Side-chain replacements in an antibody Fv against a Shewanella antitoxin-domain protein

The target is an antitoxin Xre/MbcA/ParS-like toxin-binding domain-containing protein from Shewanella, possibly a single domain of it: MSTAHTNYQELKNALKCFFSVEEQMYLIPILLSWAGNAEKAMFWFNHQKIPAFGGQTAKLVCENGNQTLFMEYIHSAELGGYA

The starting binder is an antibody Fv: VH: QVQLVQSGAEVKKPGASVKVSCKASGYTFPYSVDSWVRQAPGQGLEWMGVIITPDNIIYAQKLQGRVTMTTDTSTSTAYMELRSLRSDDTAVYYCARMLGFGIYVWGQGTTVTVSS VL: DIQMTQSPSSLSASVGDRVTITCRASEDINYFLSWYQQKPGKAPKLLIYAAELLYTGVPSRFSGSGSGTDFTLTISSLQPEDFATYYCQQFSKYTTFGQGTKLEIK

Backbone model:
């Protein structure tokens, strides 16, 4: 599916500016699972305001250099989400 | 990136136990987890279990009750112990590092031979 | 348990061929699938994670596609170093491997 292929590459490219290879490996599958597809994951990353960060989007949190706090937020949500 | 180095080959008799070690060196991504996989001669890969946290370990149902997986954070070493060995436990045992729904680092493998 | 069935179990191909290997899950596993390459006497190596994402350092001739139950690994132009056994692995409910696909030189 060519559209799905293009959307995955766009998501990966959007995250490469902020995250290491291992961070991308961790984040991308989680964001795909939460959002349903890469296009929605990108929308979430760029536009969804996150209450835990005072209404900042994930993108703004990362642009401000707070990638470590963002990773901790994602990890806490995943652990709290199962067993 | 992290590298995984396993203990050496073992030869055991049926009914014995084996404990394989897996020492991690280099950078370990904090949200990656330890897992173990085995492969009998000429066969495919078989998942054995995963250590989500030291207090949350999930074992493959087939091995439940015979396997114990532990970690020692002070030495960066994971352990897998398999008890009550049978001949069909003869395999190469791999430690593995899981991240993002994939095993991105594998140990070199430890051959365990169970024979009378 | 989710069963993973690979097709074919083995195949012969020539250098330069386009090769396709499939993996089918017994139930929906979303994107939670990885592909591995294993050469004799060696540990497996990760090729693809999340069904379609190429792992770092893996040549671009490898690609993955699919979601849900049907997944494909493609090698666009086979190289001599690609003769190996290939495995898929699901991560949706615990984890299980496919039975493997052996790719041999013709």

The site is mostly helical. The heavy chain meets target E22, E23, M25, Y26, P29, M71 and H75, while the light chain meets target H5, Y8, V21, M25, I28, L32 and S33. Numbering is sequential along each chain, not by an antibody scheme. All structures and binding outcomes here are computed, not measured. Each variant is compared with the baseline, the best design so far.

Problem. Heavy F101 in CDR-H3 rests on target P29, and light Y31 in CDR-L1 on target Y8 and L32. State whether heavy F101L/light Y31I is predicted to be favourable or unfavourable for binding.

Solution. Neither; it looks neutral, and the baseline stays. Heavy L101 touches target M25, I28 and P29, while light I31 keeps the tyrosine's partners. Aliphatic side chains seem able to stand in for these rings.

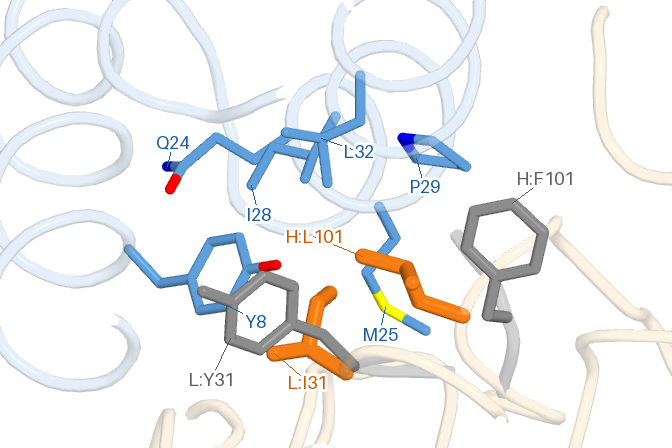
Light Y31I/heavy F101L near target Y8, M25, I28, P29 and L32, with old side chains gray, new ones orange and target residues blue. Each close-up shows one of several predicted models, with close polar atoms joined by dashes; the text goes by what most predictions agree on, which may be fewer bonds.

Problem. Heavy G100 in CDR-H3 grazes target M25 and P29. Heavy G100S: keep or toss, on predicted binding?

Solution. Toss; predicted binding worsens. The variant has no reliable pose, so one can only suspect that the loop needs glycine's small size or backbone freedom.

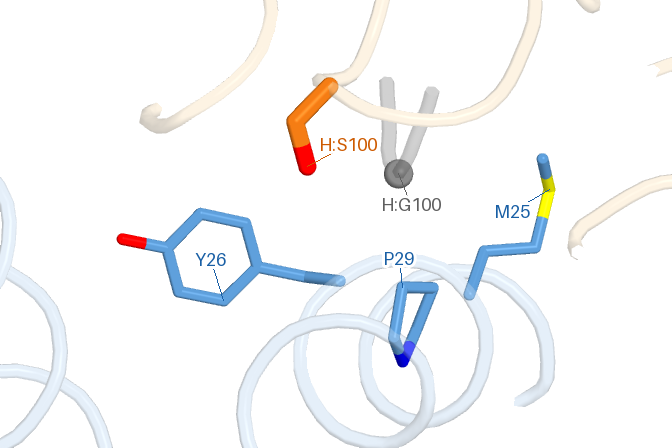
Heavy G100S, laid onto the earlier pose, near target M25, Y26 and P29.

Problem. Heavy F101 lies against target P29. Does heavy F101I strengthen predicted binding?

Solution. No, predicted binding stays about the same, and the baseline stands. Isoleucine also covers the proline, so this contact apparently needs no aromatic ring.

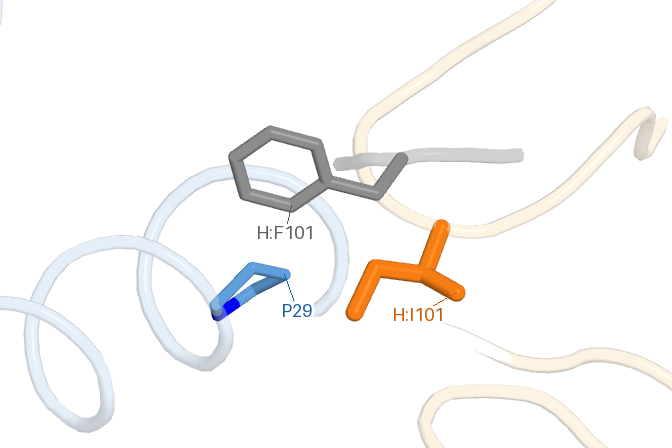
Heavy F101I beside target P29.

Problem. Heavy Y104 in CDR-H3 hydrogen-bonds to target E22 and leans on both E22 and M25. Does heavy Y104R reduce predicted affinity?

Solution. Yes, predicted affinity falls sharply, and the variant is dropped. It cannot be placed with confidence. Arginine could in principle pair with the glutamate, but probably cannot replace the ring's fit against the methionine.

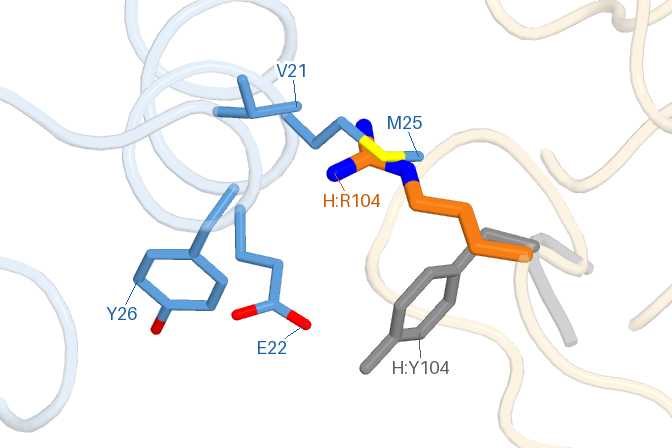
Heavy Y104R, laid onto the earlier pose, near target E22 and M25.

Problem. Heavy L99 in CDR-H3 nestles against target E22, M25 and Y26, and light T56 in CDR-L2 touches target V21. Assess whether heavy L99I/light T56F damages modelled binding.

Solution. It doesn't; modelled binding is stable, and the baseline is unchanged. Both new residues keep the old partners. Light L46 also reaches target M25, and light Y55 target V21, but the extra packing brings no evident benefit.

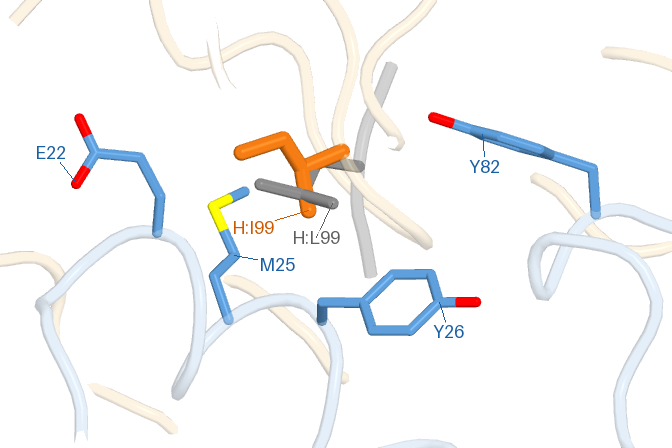
Heavy L99I near target E22, M25 and Y26.

Problem. Heavy V33 in CDR-H1 has no lasting target contact, while heavy F101 covers target P29. State whether heavy V33Y/F101K is expected to be favourable or unfavourable for binding.

Solution. Favourable, by prediction, and the pair enters the baseline. Heavy Y33 reaches target loop residue Y82, heavy K101 still touches target P29, and light L46 meets target M25. The longer tyrosine plausibly extends the interface while lysine's hydrocarbon stem preserves packing, though neither replacement can be credited alone.

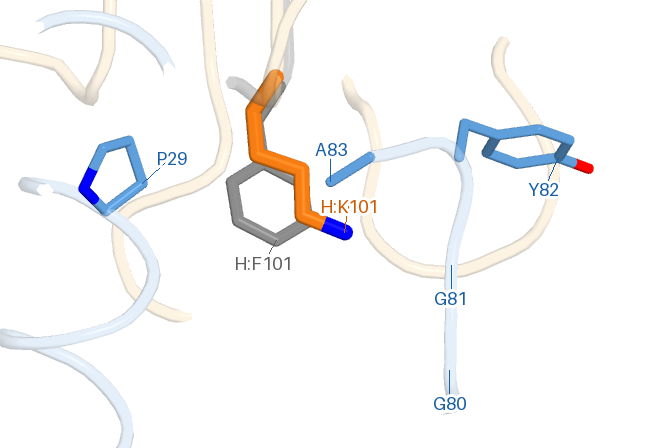
Heavy F101K near target P29, Y82 and A83.

Problem. Heavy M98 in CDR-H3 now touches target Y82, and light Y55 in CDR-L2 lies on target V21 and M25. Heavy M98F/light Y55S: keep or toss, on computed binding?

Solution. Toss; computed binding worsens. Heavy F98 still meets target Y82, but light S55 loses steady contact and light L46 leaves target M25. A new salt bridge from heavy K101 to target E78 does not compensate. Uncovering the hydrophobic patch is a likely cost, although the phenylalanine may contribute.

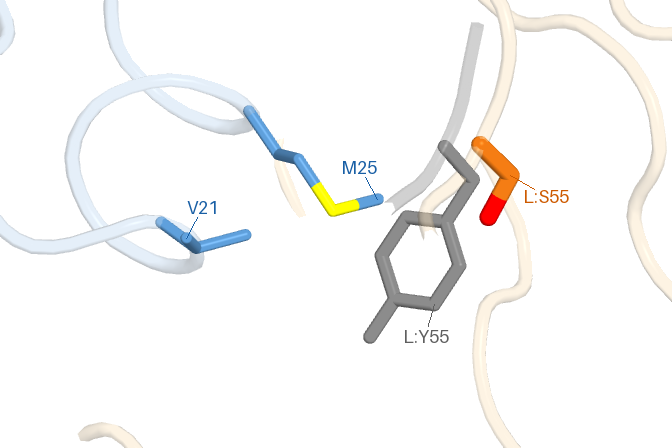
Light Y55S near target V21 and M25.

Problem. Heavy G102 in CDR-H3 only brushes target M25, which light framework residue Y49 presses against. Does heavy G102K/light Y49L strengthen predicted binding?

Solution. No, predicted binding gets much weaker, and the pair is discarded. No dependable pose emerges. A charge beside the methionine, the loss of the ring, or both could be responsible.

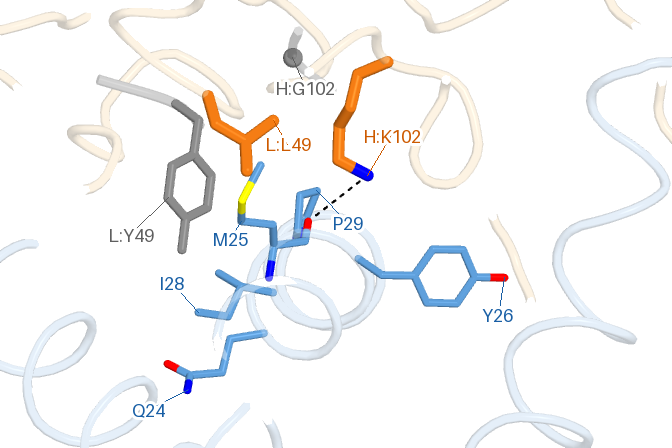
Light Y49L/heavy G102K near target M25, I28 and P29.

Problem. Heavy M98 contacts target Y82, and light L53 in CDR-L2 contacts target Y8 and I28. Does heavy M98E/light L53N reduce predicted affinity?

Solution. No, predicted affinity increases, and both replacements are carried forward. Heavy E98 hydrogen-bonds to target Y82. Light N53 stays against target Y8 and hydrogen-bonds to target Q9 and K12. These polar pairings may outweigh the packing lost, including heavy F29 on target M71 and light L46 on target M25, but each replacement's share is unknown.

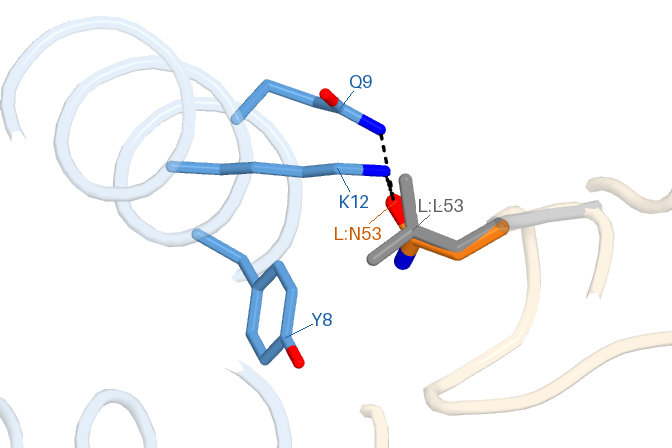
Light L53N near target Y8, Q9 and K12.

Problem. Light Y55 now hydrogen-bonds to target E22 and covers target M25, while light F91 in CDR-L3 skims target Y82. Assess whether light Y55R/F91S damages modelled binding.

Solution. It does; modelled binding suffers badly, and the baseline stays. The pose is too uncertain to interpret. Losing the light Y55 ring may hurt, as suspected with serine, but removing light F91 could also unsettle the binder.

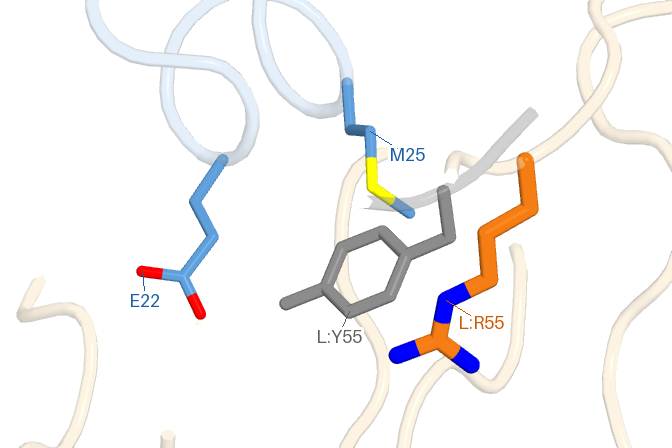
Light Y55R near target E22 and M25.

Problem. Heavy Y31 in CDR-H1 lies against target Y26, M71, E72 and H75 and hydrogen-bonds to the E72 backbone. Heavy Y104 touches target E22. State whether heavy Y31T/Y104L is predicted to be favourable or unfavourable for binding.

Solution. Strongly unfavourable, by prediction, so both tyrosines stay. The complex has no trustworthy arrangement. Threonine is probably too short to span that patch, and leucine, like arginine earlier, removes the heavy Y104 ring.

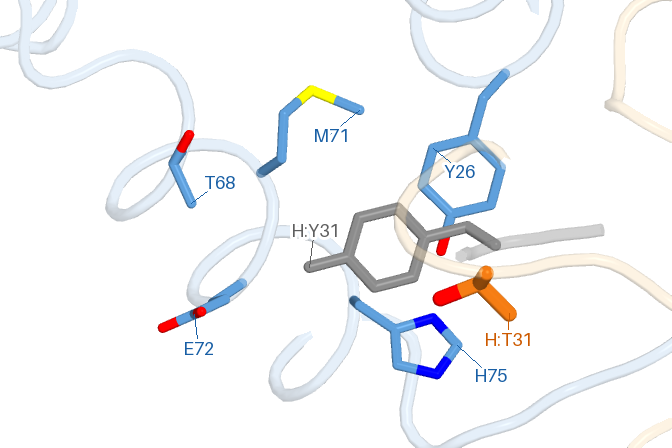
Heavy Y31T, laid onto the earlier pose, near target Y26, M71, E72 and H75.

Problem. In the current baseline, heavy G100 is just within reach of target M25. Heavy G100S in this setting: keep or toss, on predicted binding?

Solution. Toss; predicted binding worsens again. Serine touches target Y26, but heavy Y33, V50 and E98 all lose their hold on target Y82. Even a small side chain here seems to shift the fit at the expense of that tyrosine.

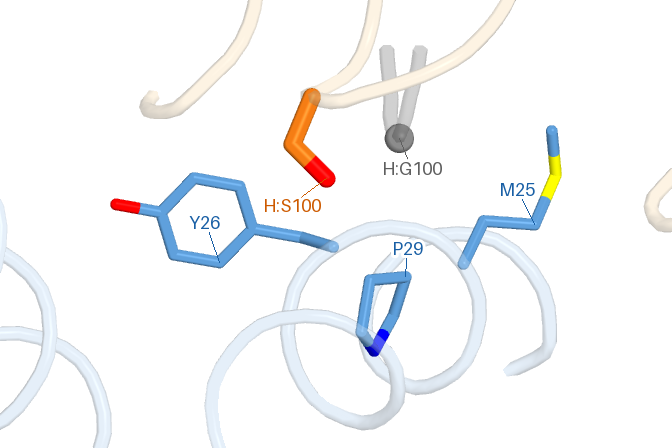
Heavy G100S near target M25, Y26 and P29.

Problem. Light N53 rests on target Y8 and hydrogen-bonds to target Q9 and K12. Does light N53I strengthen computed binding?

Solution. No, computed binding stays about the same, and asparagine remains. Isoleucine packs against target Y8 and I28, the light L54 backbone bonds to target K12, and heavy F29 regains target M71, while light Y31 leaves target Y8. Packing can apparently substitute for asparagine's hydrogen bonds.

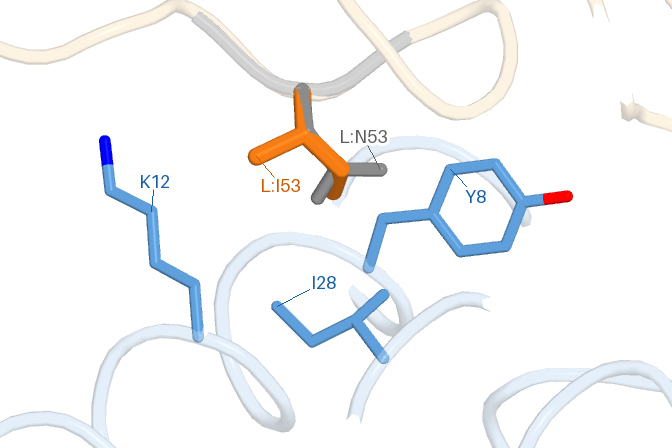
Light N53I near target Y8, K12 and I28.

Problem. Heavy G102 now makes no consistent target contact. Does heavy G102I reduce predicted affinity?

Solution. No, predicted affinity rises greatly, and this variant becomes the baseline. Isoleucine settles against target M25. Heavy K101 gains packing on target Y82 and a hydrogen bond to the target A83 backbone, and light F32 reaches target L32, though light N53 stops packing on target Y8. A branched hydrophobic side chain probably fills space beside the methionine and steadies the loop, which the earlier lysine may have been too polar to do.

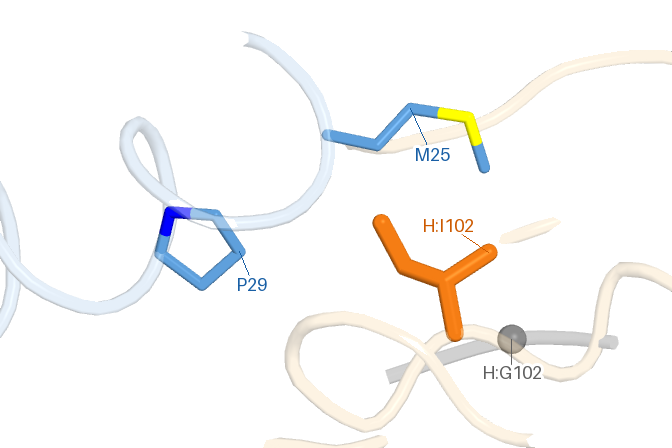
Heavy G102I near target M25 and P29.

Problem. Light N53 now hydrogen-bonds to target Y8 and K12. Assess whether light N53H damages modelled binding.

Solution. It does; modelled binding suffers greatly, and the variant is set aside. Histidine touches both partners without those bonds, and light E52 loses its hydrogen bond to target Q9 and salt bridge to target K12. Heavy K101 switches from the target A83 backbone to that of G81, and heavy Y33 meets target L79 and G80. Since isoleucine is tolerated earlier, the ring's shape is a likelier culprit than the loss of asparagine's own bonds.

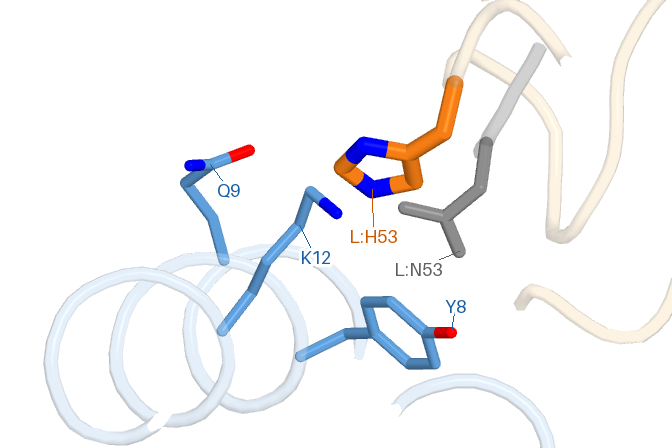
Light N53H near target Y8, Q9 and K12.

Problem. Heavy I58 in CDR-H2 touches target Y82, and light Y31 touches target Y8 and L32. State whether heavy I58T/light Y31F is expected to be favourable or unfavourable for binding.

Solution. Unfavourable, by prediction; neither is kept. Light F31 retains its partners, but heavy T58 falls out of contact, and heavy V50, I52 and E98 also release target Y82. This points toward the smaller, polar threonine, without isolating it.

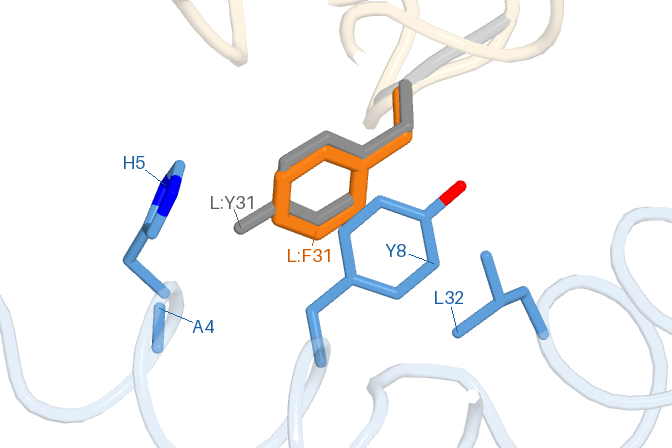
Light Y31F near target H5, Y8 and L32.

Problem. Heavy E98 hydrogen-bonds to target Y82, and light N53 to target Y8 and K12. Heavy E98M/light N53W: keep or toss, on predicted binding?

Solution. Toss; predicted binding worsens sharply. Methionine scarcely reaches target Y82. Tryptophan bonds to target Y8 and touches Y8 and K12, but the light E52 salt bridge to target K12 disappears, as with histidine. Heavy K101 and light Y94 lose their bonds to the target A83 backbone. Both replacements may contribute.

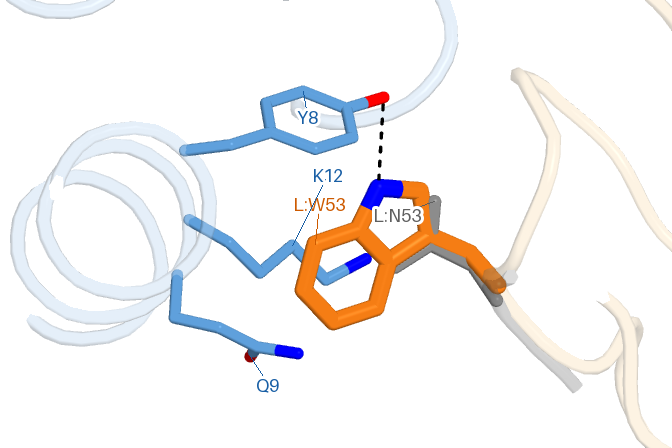
Light N53W near target Y8, Q9 and K12.

The best design carries heavy V33Y/M98E/F101K/G102I and light L53N. It has a confidently modelled interface and is predicted to bind far better than the start: VH: QVQLVQSGAEVKKPGASVKVSCKASGYTFPYSYDSWVRQAPGQGLEWMGVIITPDNIIYAQKLQGRVTMTTDTSTSTAYMELRSLRSDDTAVYYCARELGKIIYVWGQGTTVTVSS VL: DIQMTQSPSSLSASVGDRVTITCRASEDINYFLSWYQQKPGKAPKLLIYAAENLYTGVPSRFSGSGSGTDFTLTISSLQPEDFATYYCQQFSKYTTFGQGTKLEIK

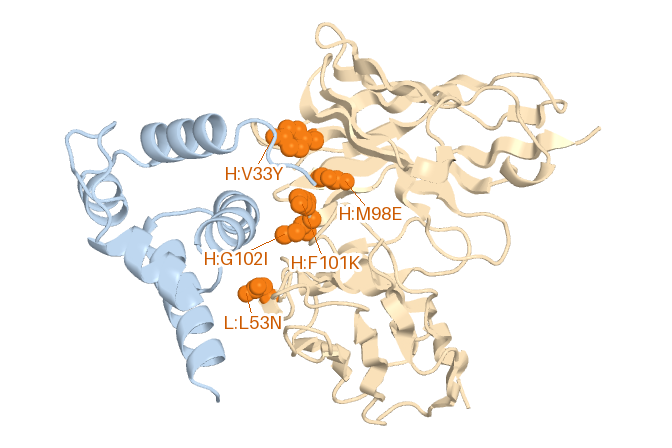
The final complex, with the target pale blue, the binder pale orange and side chains that differ from the start as orange spheres.

The predictions favor hydrophobic cover around target M25, supplied by heavy L99, I102 and Y104 and light Y49 and Y55. Isoleucine at heavy 102 gives the clearest gain from a lone replacement. Heavy F29 and Y31 lay rings over target Y26 and its neighbours, while light Y31 and F32 cover target L32.

At target Y82, the predictions favor a nonpolar cradle of heavy W47, V50, I52 and I58, with a hydrogen bond from heavy E98. Heavy K101 adds its stem to that packing and, with light Y94, bonds to the target A83 backbone. Heavy Y33 is retained but has no steady contact in the final model. Near target H5, Y8, Q9 and K12, the favored arrangement is acidic light E52 beside a compact, non-aromatic residue at light 53.

The predictions argue against serine at heavy 100, arginine at heavy 104 and histidine at light 53. Less certainly, because the evidence comes from paired replacements, they discourage lysine at heavy 102, tryptophan at light 53, a smaller polar residue at heavy 58, and removing the tyrosines at heavy 31, light 49 and light 55.